# Designing an antibody Fv against the Obg OCT domain

The target is the OCT domain of the GTPase Obg from Deinococcus geothermalis.

Target sequence: PEEVREEPLTLTFREDAPEKPGEAPERVWEVHGGGFEARIVRFARHLEDAAEYLSNLFKRQGLYNALKRAGAREGDTVEIGSFRFEYYA

Starting Fv, numbered sequentially along each chain: VH: QVQLVQSGAEVKKPGASVKVSCKASGYTFTDHKMHWVRQAPGQGLEWMGYINPRTGKTKYNEKFKGKATMTSDTSASTAYMELSSLRSDDTAVYYCAREAWLFRVGAYWGQGTTVTVSS VL: DIVMTQSPSTLSASVGDRVTITCKASQSIKTRLAWYQQKPGKAPKLLISDASTLQSGVPSRFSGSGSGTEFTLTISSLQPDDFATYFCQQYDKAPYTFGQGTKLEIK

A model of the two together, with the target as the first chain:
């Protein structure tokens, strides 16, 4: 069987419209590649039990550093497929 | 163990205010949003909003803007919801619920606080 | 607001039956749907997130499916402990609305 190659990590930024005029838009970082979605899916049934492990793995794999370099702010939404969490340095 | 312990039942007259508390333990309080959900007697569940305790940012269901005010005290690991200008149709059980990681849903719930508004 | 419509409102079934509860969204919510079980006097309990992902500790007789606008919760073999009210909730866009609930009565 062939080795599965990980696609490179890429980040796309978007702002979702606020619910009310005058409120700040939701800042969203879309995570593509890097194998992050697959790691979440692997643990989907056990995510609350695996959350610390996955969060630490994401840090070791450079996701948080990439977000920081791209300009992510505390509380920005990180979106990986259907999954969403808030960025905290 | 994640645990959310809410303040006790309240009986209030129309026009009064009430502040419901939700004390969190078993996790880092500032890492997760706290949602508030109400359930009127014999009725379904109604999402009221959340607070992000790290940033203080709130999001309200428009139905409850002006009625509900959500705050938190990080040093006490406690979220609060104040209801103002109470009316009889504010009678309900009010729940706090900690947001699950990766899913914006309540994975852990407080026991509920019954607020009764009557003359 | 995204309106969530559950059917049926009440369902009567016997122990051992396969039961299905349906939830319709007024617009696509992708897979961002949760199912909760609530027993009288108790807080809701999260059963399923992301349309089909069972939470830890939830018996395997519960399953969820669907995407877009139509979703189902299935109990493959009803047990006495399953007597409760079930709610769906969409969490794609705030306000994160619930369905009106389905009361499951065990004969």
């Amino acid at each position: 069987p062939e080795e599965v190659r990980e696609e490179p990590l890429t980040l796309t930024f978007r702002e979702d419209a606020p619910e009310k005029p005058g409120e700040a838009p939701e800042r969203v970082w879309e995570v593509h590649g890097g194998g992050f979605e697959a790691r979440i899916v692997r643990f989907a049934r056990h995510l609350e039990d695996a959350a610390e492990y996955l969060s630490n793995l994401f840090k070791r794999q450079g996701l948080y550093n990439a977000l920081k370099r791209a300009g992510a702010r505390e509380g920005d939404t990180v979106e990986i497929g259907s999954f969403r969490f808030e960025y905290y340095a | 163990q994640v645990q959310l312990v809410q303040s006790g039942a309240e009986v209030k007259k129309p026009g009064a205010s009430v502040k419901v508390s939700c004390k969190a333990s078993g996790y880092t309080f500032t890492d997760h949003k706290m949602h508030w959900v109400r359930q009127a007697p014999g009725q379904g569940l109604e999402w009221m909003g959340y607070i992000n305790p790290r940033t203080g940012k709130t999001k309200y269901n428009e139905k409850f803007k002006g009625k509900a005010t959500m705050t938190s005290d990080t040093s006490a690991s406690t979220a609060y919801m104040e209801l103002s200008s109470l009316r009889s149709d504010d009678t309900a059980v009010y729940y706090c619920a900690r947001e699950a990681w990766l899913f914006r849903v309540g994975a852990y719930w407080g026991q509920g606080t019954t607020v009764t508004v009557s003359s | 607001d995204i309106v969530m419509t559950q059917s049926p409102s009440t369902l009567s079934a016997s122990v051992g039956d396969r039961v299905t509860i349906t939830c319709k969204a007024s617009q696509s919510i992708k897979t961002r749907l949760a199912w909760y079980q609530q027993k009288p006097g108790k807080a809701p309990k999260l059963l399923i997130s992301d349309a089909s992902t069972l939470q830890s500790g939830v018996p395997s007789r519960f399953s969820g499916s669907g995407s877009g606008t139509e979703f189902t919760l299935t109990i493959s073999s009803l047990q006495p402990d399953d007597f409760a009210t079930y709610f769906c909730q969409q969490y794609d866009k705030a306000p994160y609305t619930f369905g009106q609930g389905t009361k499951l009565e065990i004969k």

All structures and binding outcomes here are computer predictions, not measurements.

## CDR-H3 and VL position 32

What happens when VH Trp101 to Phe is combined with VL Arg32 to His?

Computed binding goes down, so the starting Fv remains the working design. Phe101 keeps target Ala51 and Phe85, but trades Leu54 and a backbone hydrogen bond to Glu48 for contact with Ser55 and Phe58. His32 replaces repulsion from target Arg84 with a hydrogen bond, yet loses the salt bridge to Glu79. Either replacement, or both, could be responsible.

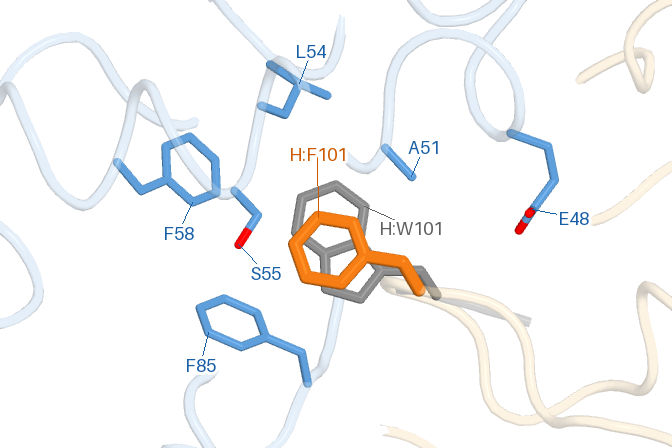
VH Trp101 to Phe near target Glu48, Leu54 and Phe58, with the old side chain gray, the new one orange and target residues blue. Here and below, any dashes link polar atoms that lie close in one sampled model; a bond that most other predictions lack is treated as absent in the text.

How does VH Trp101 to Phe fare alongside VH Asp31 to Asn?

The pair is predicted to be tolerated, but is not carried forward. Here Phe101 preserves tryptophan's contacts with target Glu48, Ala51, Leu54 and Phe85, suggesting that a smaller ring can serve this largely nonpolar patch. Asn31 gives up only a glancing contact with target Tyr88.

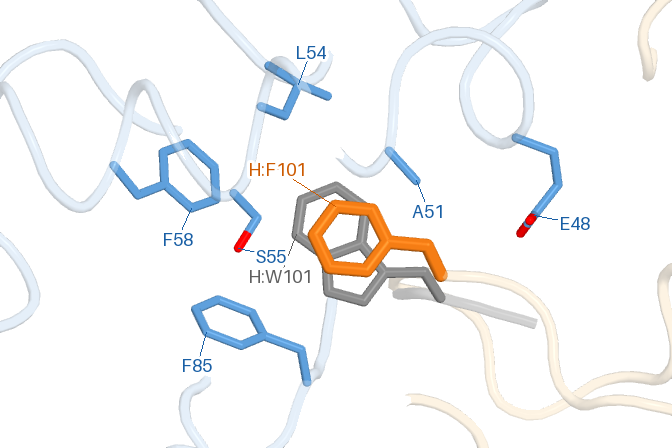
VH Trp101 to Phe beside target Glu48, Ala51, Leu54 and Phe85.

What does VH Arg104 to Gln do?

It brings a predicted gain and enters the working design. Arginine forms salt bridges with target Glu26 and Glu86 and a hydrogen bond with Thr77, but lies against the similarly charged Arg84. Neutral glutamine gives up those bonds and instead hydrogen-bonds to the side chain and backbone of Arg84. Turning repulsion into attraction plausibly outweighs the losses.

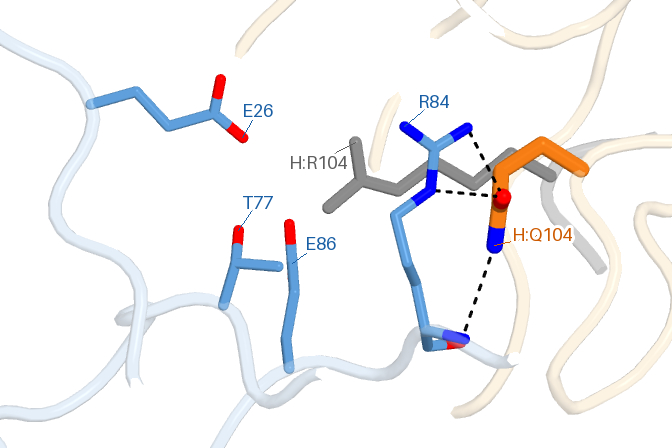
VH Arg104 to Gln among target Glu26, Thr77, Arg84 and Glu86.

With VH Gln104 in place, what is the effect of VH Trp101 to Phe alone?

Computed binding holds level, and tryptophan stays. Both rings rest against target Ala51 and Leu54, and the backbone hydrogen bond to Glu48 survives. Tryptophan's extra bulk seems to add little here.

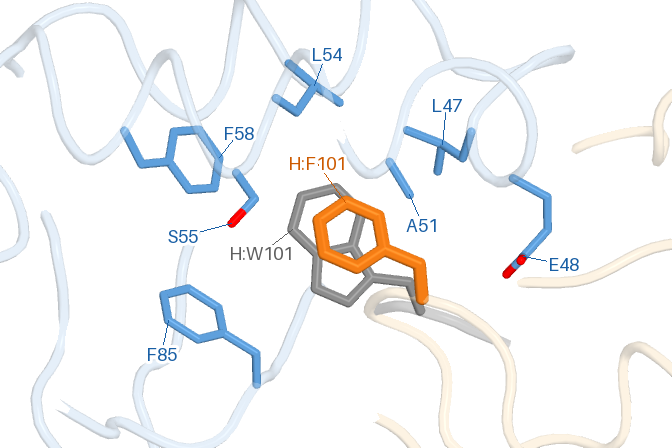
VH Trp101 to Phe facing target Glu48, Ala51 and Leu54.

What follows from VH Thr55 to Ser, Ala100 to Gly and Phe103 to Arg, together with VL Arg32 to Tyr?

The result is a large predicted loss, and none is kept. Position 103 leaves the hydrophobic target residues Leu47 and Phe83, its new arginine reaching Glu26 and Thr77 beside the positive Arg84. Tyr32 loses the bonds to target Glu79 and Ser82, while positions 55 and 100 have little contact to lose. The whole Fv also shifts on the target. Losing a hydrophobic anchor is a likely contributor, though this step does not isolate it.

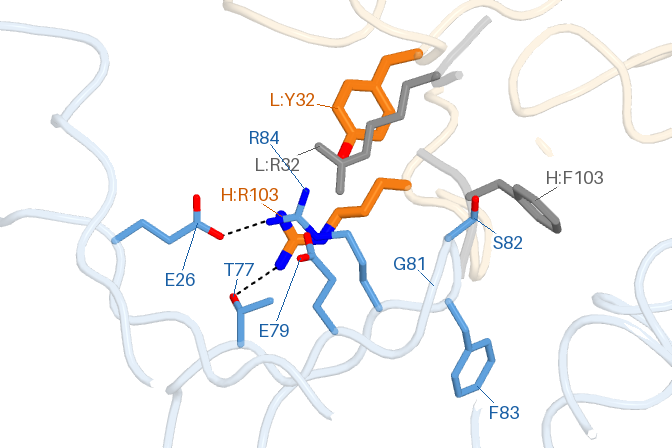
VH Phe103 to Arg and VL Arg32 to Tyr around target Glu26, Glu79, Phe83 and Arg84.

How does the complex respond to VH Trp101 to Phe and Gln104 to Arg, plus VL Thr53 to Ile and Ala94 to Pro?

This set is predicted to stabilize the complex, and all four join the working design. Phe101 adds contact with target Leu47, Ile53 extends from Ala44 to Phe83, and Pro94 settles against Glu19, which alanine only grazes. Arg104 recovers its salt bridges along with the repulsion from target Arg84. Since glutamine does better in the earlier single replacement, the added nonpolar packing may explain the gain, but no one residue can claim it.

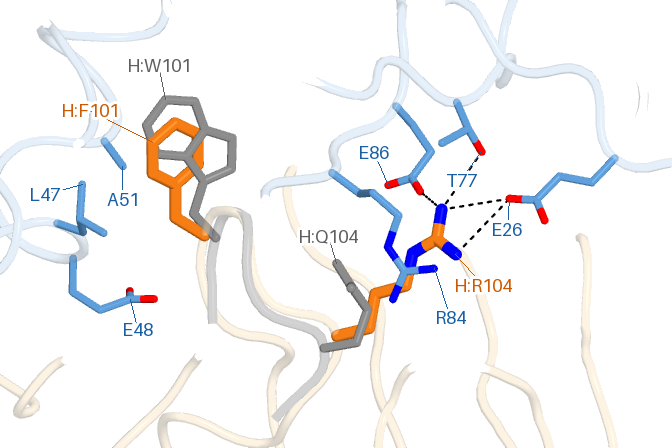
VH Trp101 to Phe and Gln104 to Arg with target Glu26, Leu47, Ala51, Arg84 and Glu86.

What comes of pairing VH Phe103 to Leu with VL Arg32 to His?

Computed binding goes up slightly, and both are kept. Leucine covers the same target residues as phenylalanine, Leu47 and Phe83. His32 again exchanges the salt bridge to target Glu79 for a hydrogen bond to Arg84, removing a charge conflict. That relief may help, but histidine also features in the first step's loss, so its value may depend on its surroundings.

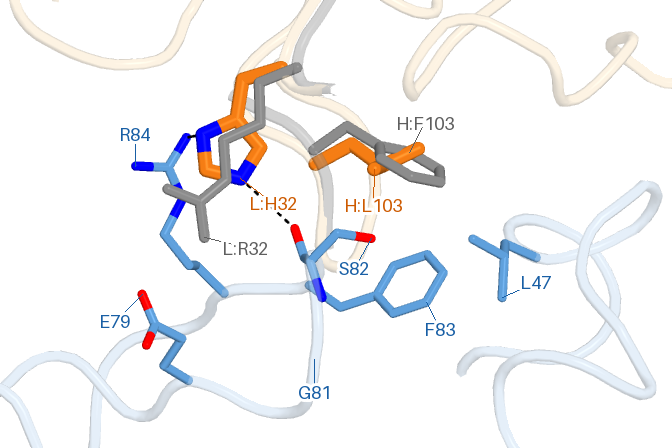
VL Arg32 to His and VH Phe103 to Leu near target Leu47, Glu79, Phe83 and Arg84.

Does VL His32 to Tyr make a difference?

No clear change is predicted, so histidine remains. Tyrosine lies against target Ser82 and Arg84 without histidine's hydrogen bonds to them. That packing, and a new salt bridge from VL Asp92 to target Arg84, may compensate.

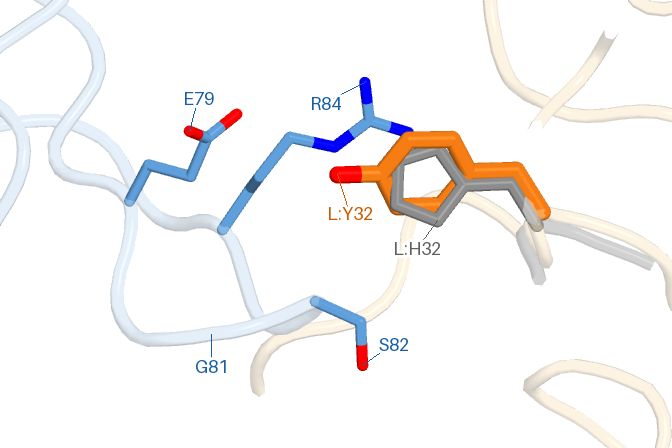
VL His32 to Tyr beside target Ser82 and Arg84.

## CDR-H2 and the VL loops

What is the effect of VH Thr55 to Ser by itself?

It is predicted to be tolerated, though the working design keeps threonine. With one methyl group fewer, serine no longer holds contact with target Tyr88. That contact appears dispensable.

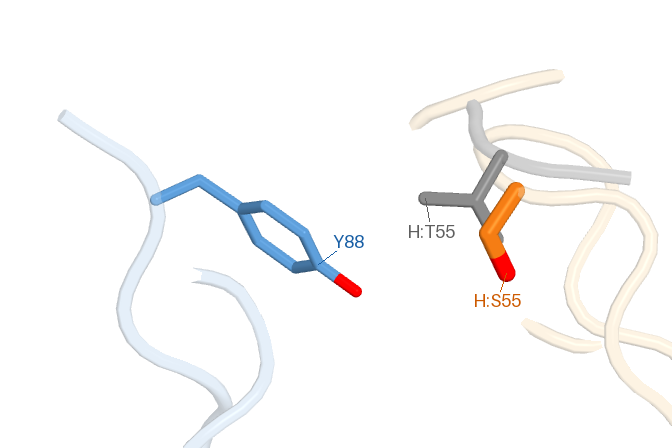
VH Thr55 to Ser next to target Tyr88.

What if VL takes His32 to Tyr, Ile53 to Thr, Pro94 to Ala and Tyr96 to Arg at once?

This variant is expected to be a much weaker binder and is set aside. Thr53 keeps target Ala44 but loses Arg45 and Phe83, Tyr32 drops the hydrogen bonds to Ser82 and Arg84, and Ala94 gains a backbone hydrogen bond to Glu19. Neither residue at VL 96 makes lasting contact with the target. Reduced packing may contribute, but the contacts do not fully explain so large a loss.

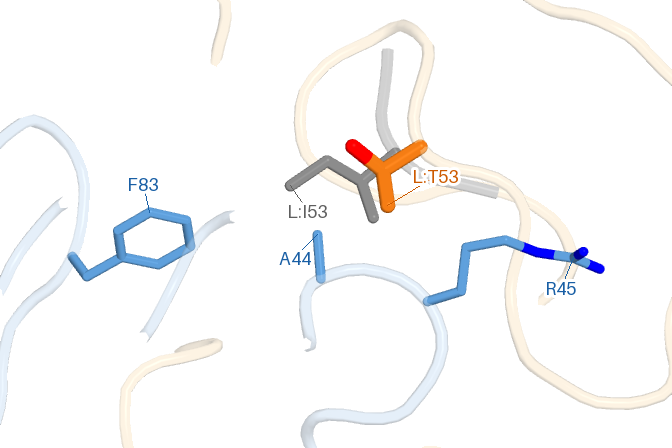
VL Ile53 to Thr by target Ala44, Arg45 and Phe83.

How does VL Asp92 to Tyr compare with the working design?

Computed binding is essentially unchanged, and aspartate stays. Position 92 hydrogen-bonds to target Arg84 through its own backbone, which probably explains why such a different side chain is accepted.

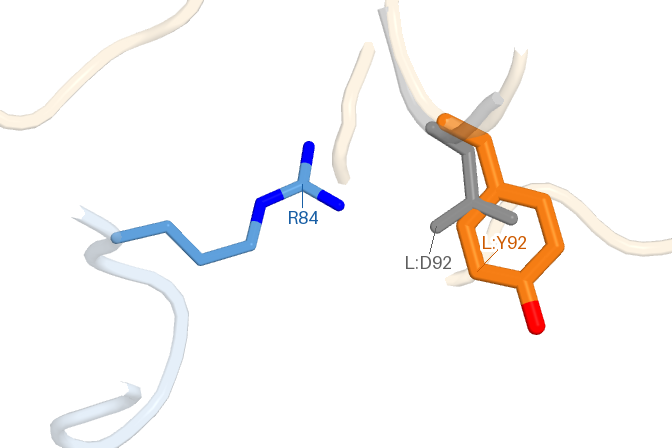
VL Asp92 to Tyr alongside target Arg84.

Where does VL His32 to Gln lead?

It gives neither a predicted gain nor a loss, and is not adopted. Glutamine lacks the ring's packing against target Arg84 but reproduces the hydrogen bonds to that residue and the Ser82 backbone, which seems sufficient.

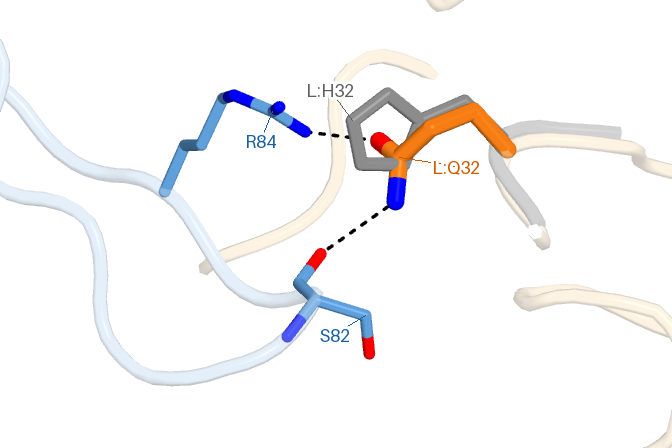
VL His32 to Gln with target Ser82 and Arg84.

## The CDR-H3 tip and nearby VL residues

What happens with VH Arg104 to Tyr and VL His32 to Asn?

Together they are predicted to be damaging, and both are dropped. Tyr104 still leans on target Arg84 but loses the bonds to Glu26 and Thr77, without the hydrogen bonds that glutamine makes there. Asn32 retains only the hydrogen bond to target Arg84. Removing the repulsion is apparently not enough when polar contacts disappear at both positions.

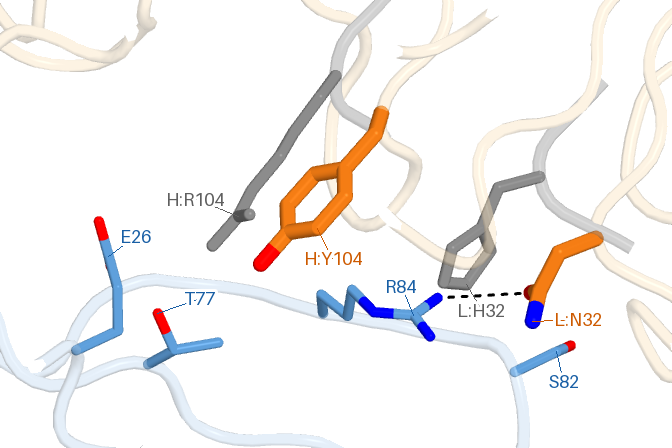
VH Arg104 to Tyr and VL His32 to Asn among target Glu26, Thr77, Ser82 and Arg84.

How do VH Leu102 to Phe and VL Leu54 to Trp affect the design?

They are predicted to destabilize the complex and are not kept. Phe102 adds target Leu47, Leu54 and Phe58 to leucine's contacts, but VH Phe101 loses target Leu54 and VH Leu103 loses target Leu47. The larger ring may simply displace its neighbors. Meanwhile, VL positions 54 and 55 lose their backbone hydrogen bonds to target Arg45, so either replacement could carry the cost.

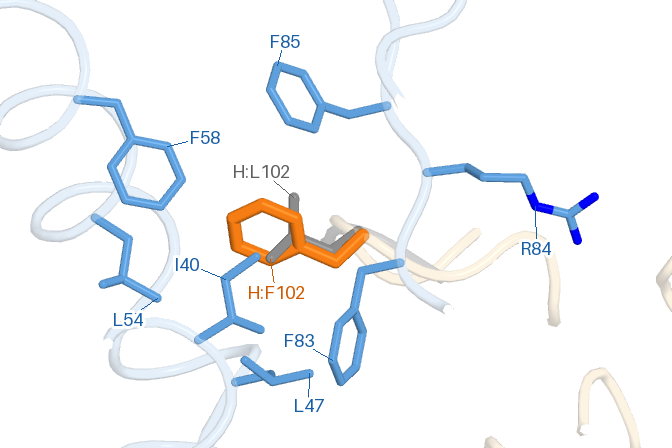
VH Leu102 to Phe amid target Ile40, Leu47, Leu54, Phe58, Phe83 and Phe85.

## The whole interface

The best design comes from the seventh step and is expected to be a much stronger binder than the starting Fv. It carries VH Trp101 to Phe and Phe103 to Leu, with VL Arg32 to His, Thr53 to Ile and Ala94 to Pro.

Final sequence: VH: QVQLVQSGAEVKKPGASVKVSCKASGYTFTDHKMHWVRQAPGQGLEWMGYINPRTGKTKYNEKFKGKATMTSDTSASTAYMELSSLRSDDTAVYYCAREAFLLRVGAYWGQGTTVTVSS VL: DIVMTQSPSTLSASVGDRVTITCKASQSIKTHLAWYQQKPGKAPKLLISDASILQSGVPSRFSGSGSGTEFTLTISSLQPDDFATYFCQQYDKPPYTFGQGTKLEIK

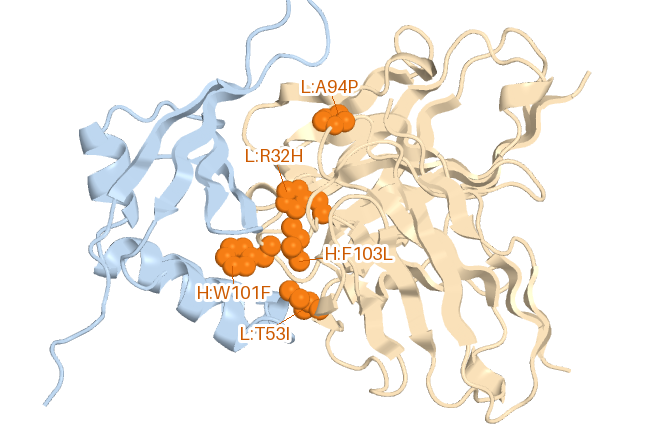
The final complex, with the target pale blue, the binder pale orange and side chains that differ from the start as orange spheres.

The predictions favor a hydrophobic CDR-H3 tip covering target Ile40, Leu47, Ala51, Leu54, Phe83 and Phe85: an aromatic ring at VH 101, leucine at 102, and leucine or phenylalanine at 103. Isoleucine at VL 53 extends this surface and proline at VL 94 accompanies it, though neither is tested alone.

Around target Arg84, they favor a side chain at VH 104 that makes polar bonds, either glutamine to Arg84 itself or arginine to Glu26 and Thr77. VL 32 accepts histidine, glutamine or tyrosine, while VH 55 and VL 92 also allow some freedom. Salt bridges from VH Lys33 to target Glu86 and from VH Arg98 to target Glu48 frame the modelled interface, as do backbone hydrogen bonds from CDR-L2 to target Arg45.

The changes to avoid, all inferred from combined replacements, are a positive charge at VH 103 or VL 96, extra bulk at VH 102 and VL 54, and loss of polar bonds at VH 104 and VL 32 together.